User: The target is a glutaredoxin family protein from a Woeseiaceae bacterium.

Target sequence: MPHFTIYSRRGCHLCELLVEDLLAIVGQRATVDIRDVDSRPDWLQKYNARVPVVEYRDEVVCEGRMDRDAVRRRLDSTPEALQHEAK

Starting nanobody: QVQLVESGGGLVQAGGSLRLSCAASGSISGFLAVGWYRQAPGKQRELVAAITRRGTIIYADSVKGRFTLSRDNAKNTVYLQMNSLKPEDTAVYYCNVKDFPQYWGQGTQVTVSS

Every structure and binding effect here is computed rather than measured.

What do K98D and F100K do to the binder?

Reply: The design ranks far lower. In the starting CDR3, K98 lies against target L23 and I34 and hydrogen-bonds to the V32 backbone, while F100 covers target S8, R10 and I34 through D36. No reliable pose emerges, possibly because the pair removes much nonpolar surface.

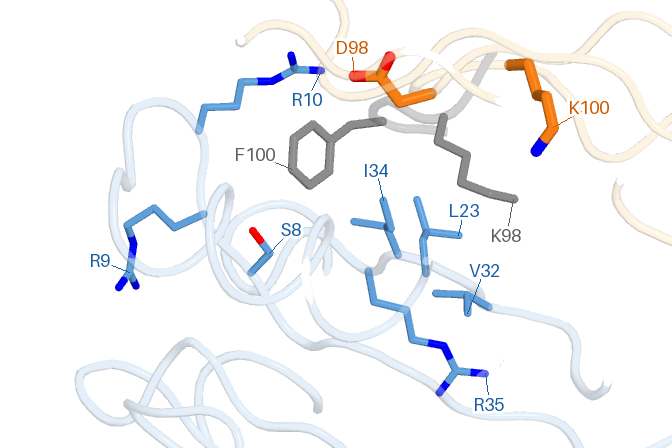
K98D and F100K overlaid on the earlier pose, with old side chains gray, new ones orange and target residues, including R10, V32 and I34, blue. Throughout, dashed lines are the polar contacts of just the one model drawn; a bond that most other predictions lack is treated as absent in the text.

User: What about R54F, T56M and K98V?

Reply: They are predicted to impair binding severely. Binder R54 forms a salt bridge with target E20, and T56 hydrogen-bonds to it. The new pose is uncertain, but nonpolar side chains cannot replace those bonds or the one from K98.

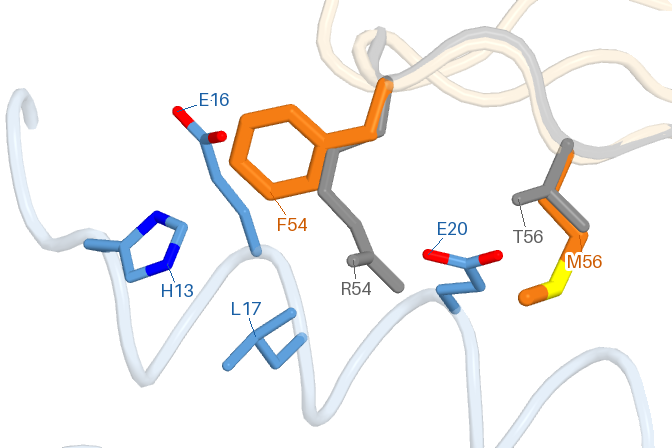
R54F and T56M overlaid on the earlier pose, near target L17 and E20.

User: And L32A with T56D?

Reply: This pair underperforms badly in silico, with no dependable placement. Alanine may lose L32's packing against target E16 and I34, and aspartate could repel target E20.

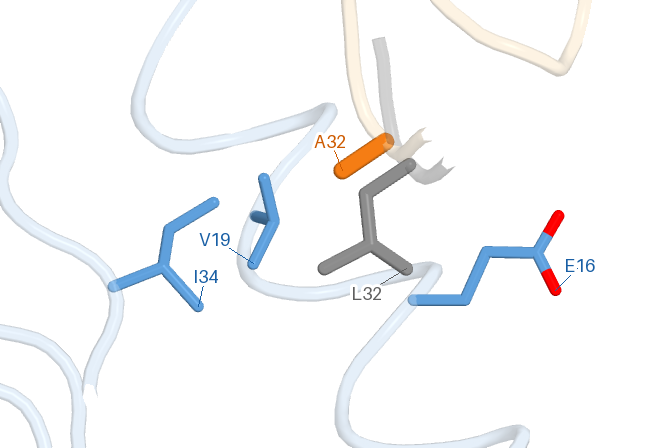
L32A beside target E16, V19 and I34.

User: How does K98L fare alone?

Reply: It ranks far higher and becomes the baseline. Leucine gives up lysine's hydrogen bond and lies along target strand residues V32, D33 and I34, where an uncharged, nonpolar side chain may be easier to bury. Binder L47 and T52 also gain hydrogen bonds to target G27 and E20, respectively, though F100 loses its bond to target R10.

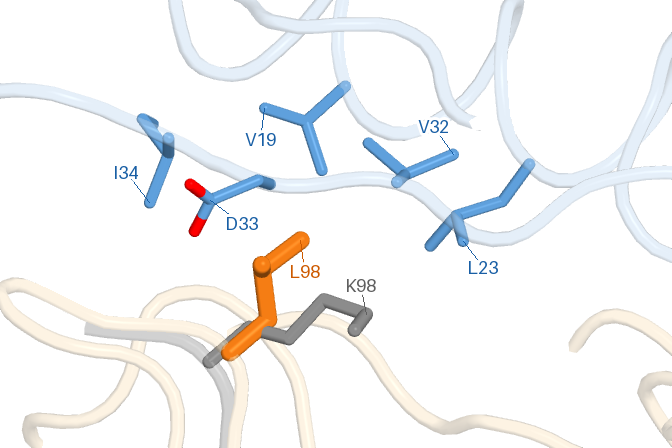
K98L with target L23, V32, D33 and I34.

User: What if Q102H is added?

Reply: The design is much less likely to bind, by the model. Binder Q102 hydrogen-bonds to the backbone of target V32. Histidine's rigid ring may not fit that strand edge, though there is no trustworthy pose to confirm it.

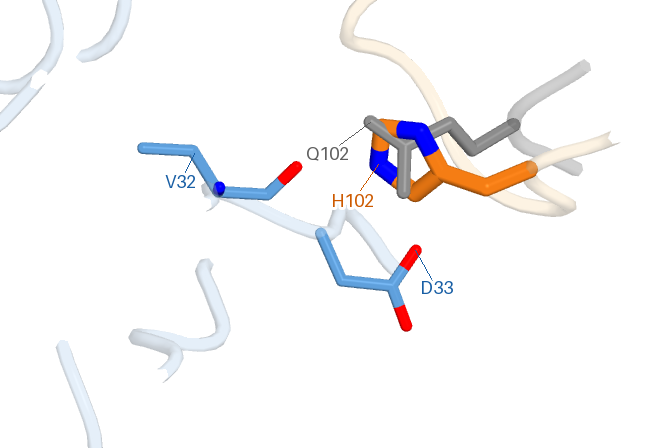
Q102H overlaid on the earlier pose, beside target V32 and D33.

User: What comes of R54W with D99Y?

Reply: It ranks far below the baseline, and its placement is unresolved. Tryptophan cannot keep R54's salt bridge to target E20. Binder D99 only grazes target R10 and I34, so its contacts explain little.

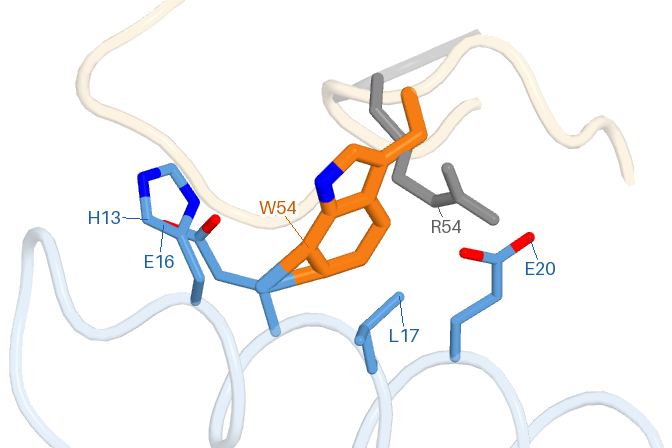
R54W near target E16, L17 and E20.

User: And I58Y with L98R?

Reply: Binding is predicted to suffer greatly. Binder I58 rests on target helix residues E20, L23 and A24, and L98 on the strand. Added bulk and charge could disrupt these largely nonpolar contacts, but no clear pose results.

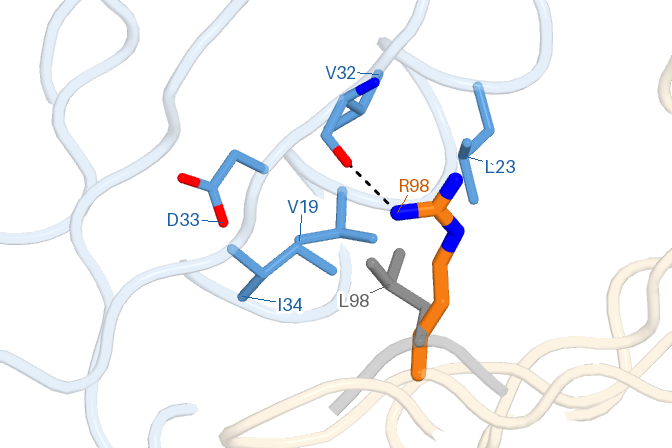
L98R among target L23, V32 and I34.

User: How about L98I and F100W?

Reply: They underperform heavily in silico, leaving the complex ill-defined. Both preserve hydrophobic character, so shape may matter around target I34: isoleucine branches closer to the backbone, and tryptophan needs more room.

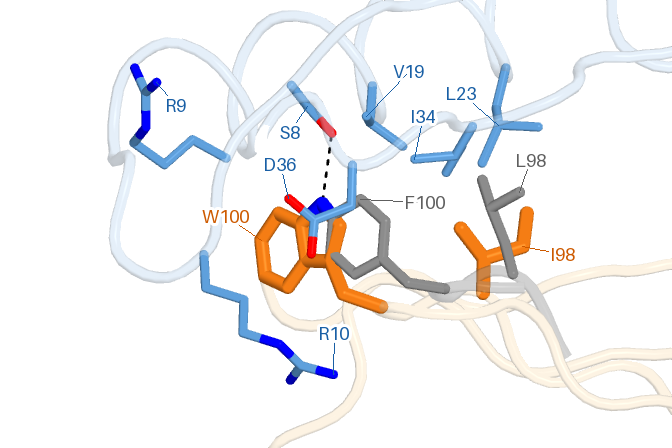
L98I and F100W with target R10, L23 and I34.

User: What do L32F and R53N do?

Reply: They are predicted to improve binding, and both join the baseline. In CDR1, F32 keeps target E16 and I34 and also reaches V19, perhaps filling the space between helix and strand. N53 trades a salt bridge with target E16 for a hydrogen bond and packing. Binder G30 gains a backbone hydrogen bond to target R10, and D99 a salt bridge to it. Neither replacement can take sole credit.

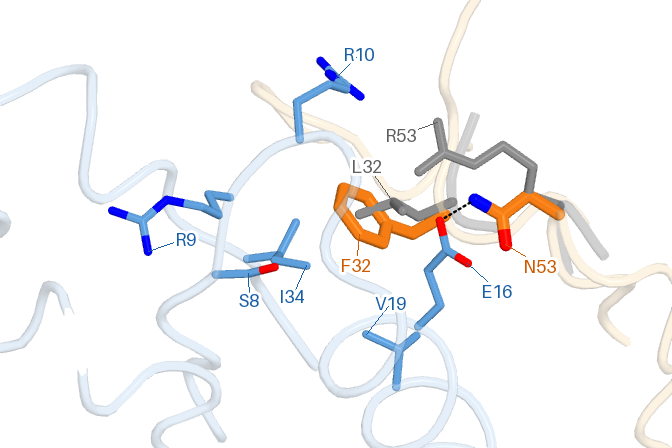
L32F and R53N with target E16, V19 and I34.

User: What about S29D, T52I and F100V?

Reply: This design ranks far lower and cannot be placed reliably. Isoleucine lacks the hydroxyl that T52 offers target E20, and valine probably cannot span F100's broad patch. Binder S29 only brushes target R10.

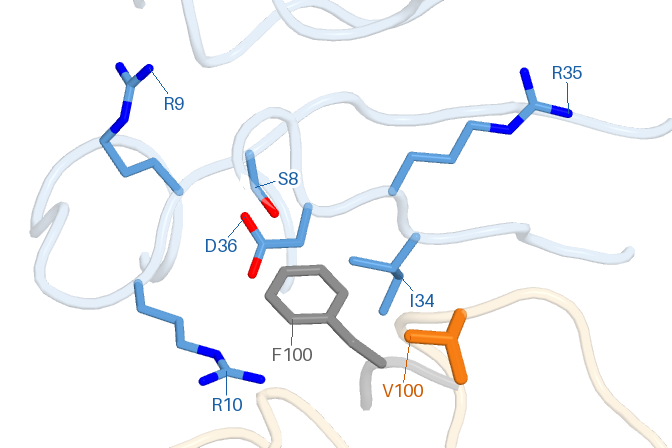
F100V near target S8, R10 and I34.

User: And F32W, N53H and R54P?

Reply: By the model, binding becomes much less likely. The original residues all touch target E16, and R54 also pairs with target E20. Proline removes that charge and may distort CDR2, but without a credible pose the cause stays open.

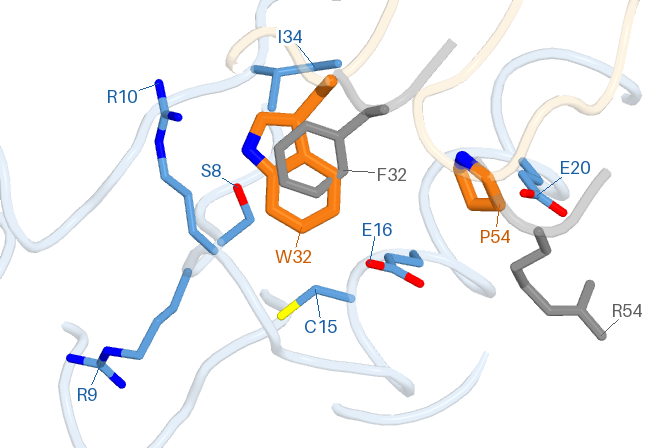
F32W and R54P with target E16, E20 and I34.

User: How do L98V and F100Y compare?

Reply: They strongly underperform the baseline in silico. The shorter V98 loses target D33, while Y100 leaves the target's S8 to R10 stretch and lies against D33, R35 and W43. Binder F32 moves into the vacated patch, abandoning target E16 and V19, which suggests a poorer hold on the helix.

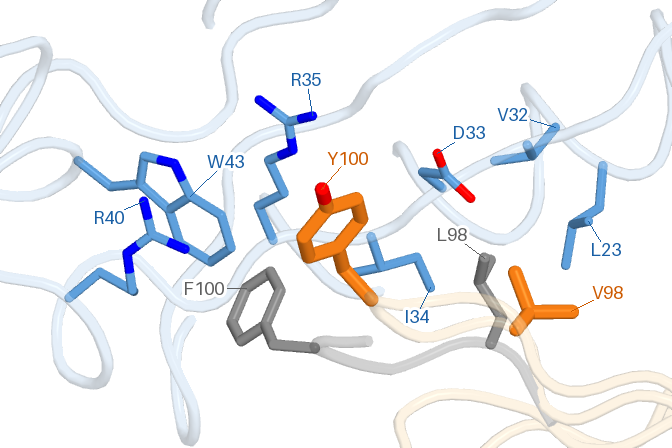
L98V and F100Y near target D33, R35 and W43, with the old binder overlaid on the new pose.

User: What does Q102N do alone?

Reply: It ranks about level, so the baseline stays. The shorter amide loses the hydrogen bond to target V32 and only skims V32 and D33. New packing by binder Y37 and W104 against target T31 may compensate.

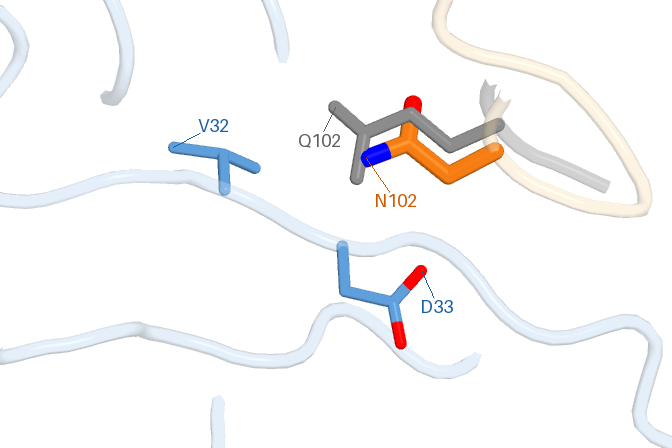
Q102N beside target V32 and D33.

User: And G30S together with Q102N?

Reply: Predicted binding is essentially unchanged, and neither is kept. Here N102 meets target D33 and hydrogen-bonds to the I34 backbone, but S30 loses glycine's backbone bond to target R10, perhaps an even trade.

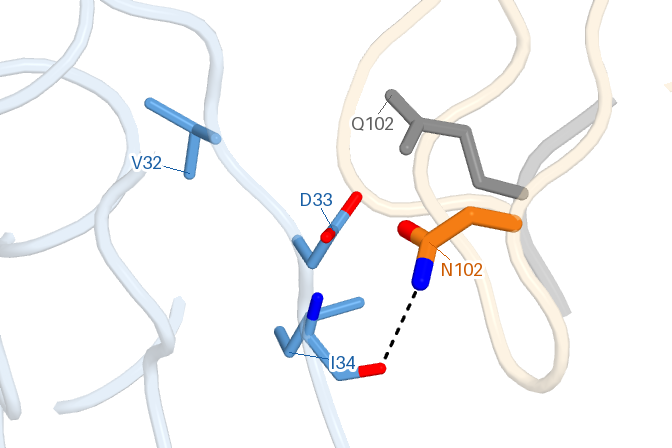
Q102N with target V32, D33 and I34.

User: What about G30S, N53I and Q102N?

Reply: The design outperforms the baseline in silico, and all three are carried forward. I53 rests against target E16 without asparagine's hydrogen bond, S30 retains the backbone bond to target R10, and N102 bonds to target I34 instead of V32. Only N53I separates this from the previous design, so it makes the difference in this setting, possibly by fitting the nonpolar stem of E16.

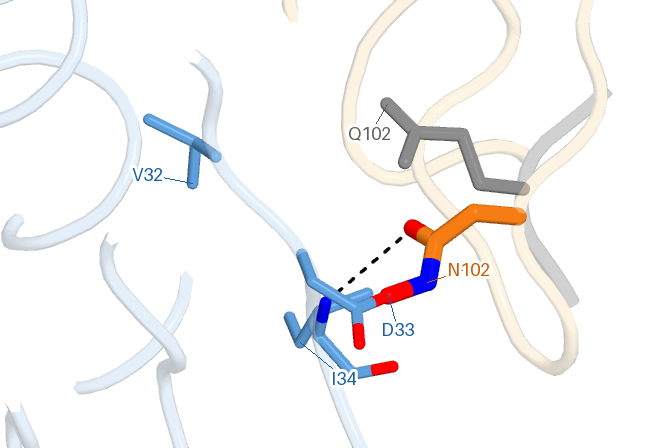
Q102N alongside target V32, D33 and I34.

User: How do F32W, D99N and F100D fare?

Reply: They are predicted to impair binding sharply. W32 touches more of the target, but N99 loses the salt bridge to target R10. D100 pairs with target R35, yet gives up the ring's broad packing and sits near the like charge of target D33. These costs may outweigh the gains.

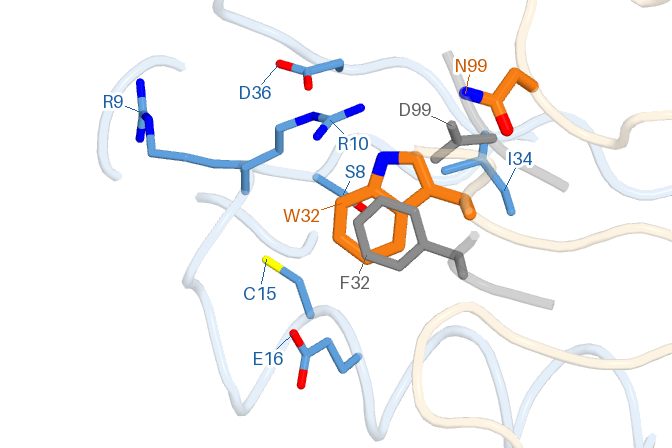
F32W and D99N with target R10, E16 and I34.

User: And T52L with F100P?

Reply: That pair ranks far lower. L52 still touches target E20 but loses the hydrogen bond. P100 keeps target I34 through D36 while releasing S8 through R10, and binder I58 loses target E20 and A24. Any of these losses could contribute.

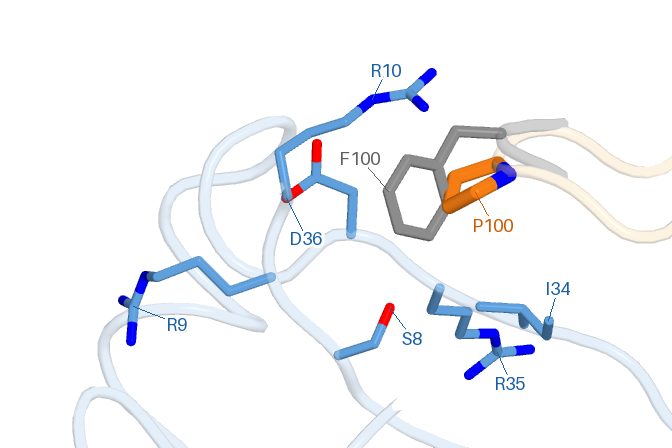
F100P near target S8, R10, I34 and D36.

User: Which design is best overall?

Reply: The one carrying G30S, L32F, R53I, K98L and Q102N, which ranks far above the start and has a confidently predicted interface.

Its sequence: QVQLVESGGGLVQAGGSLRLSCAASGSISSFFAVGWYRQAPGKQRELVAAITIRGTIIYADSVKGRFTLSRDNAKNTVYLQMNSLKPEDTAVYYCNVLDFPNYWGQGTQVTVSS

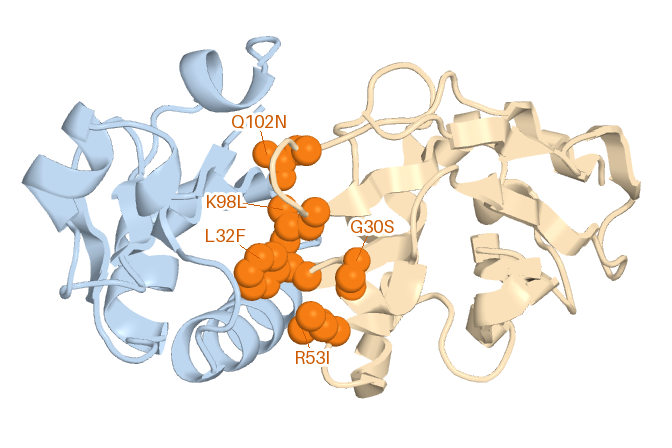
The whole final complex, with the target pale blue, the binder pale orange and side chains that differ from the start as orange spheres.

User: What does this target want from a binder?

Reply: The predictions favor closely fitted nonpolar side chains around target V19 and I34: leucine at binder position 98, the clearest single gain, with phenylalanines at 32 and 100. Along the target helix, they favor keeping binder T52, R54 and T56 as polar partners for E20, with isoleucine at 53 against E16 and at 58 against L23 and A24. Binder D99 complements target R10, and an amide at 102 can bond to the strand's backbone.

They disfavor histidine at 102. Designs that put charge at 98 or 100, reshape F100 or strip target E20 of its partners also fare poorly, although those replacements come in combinations, so their individual costs remain uncertain.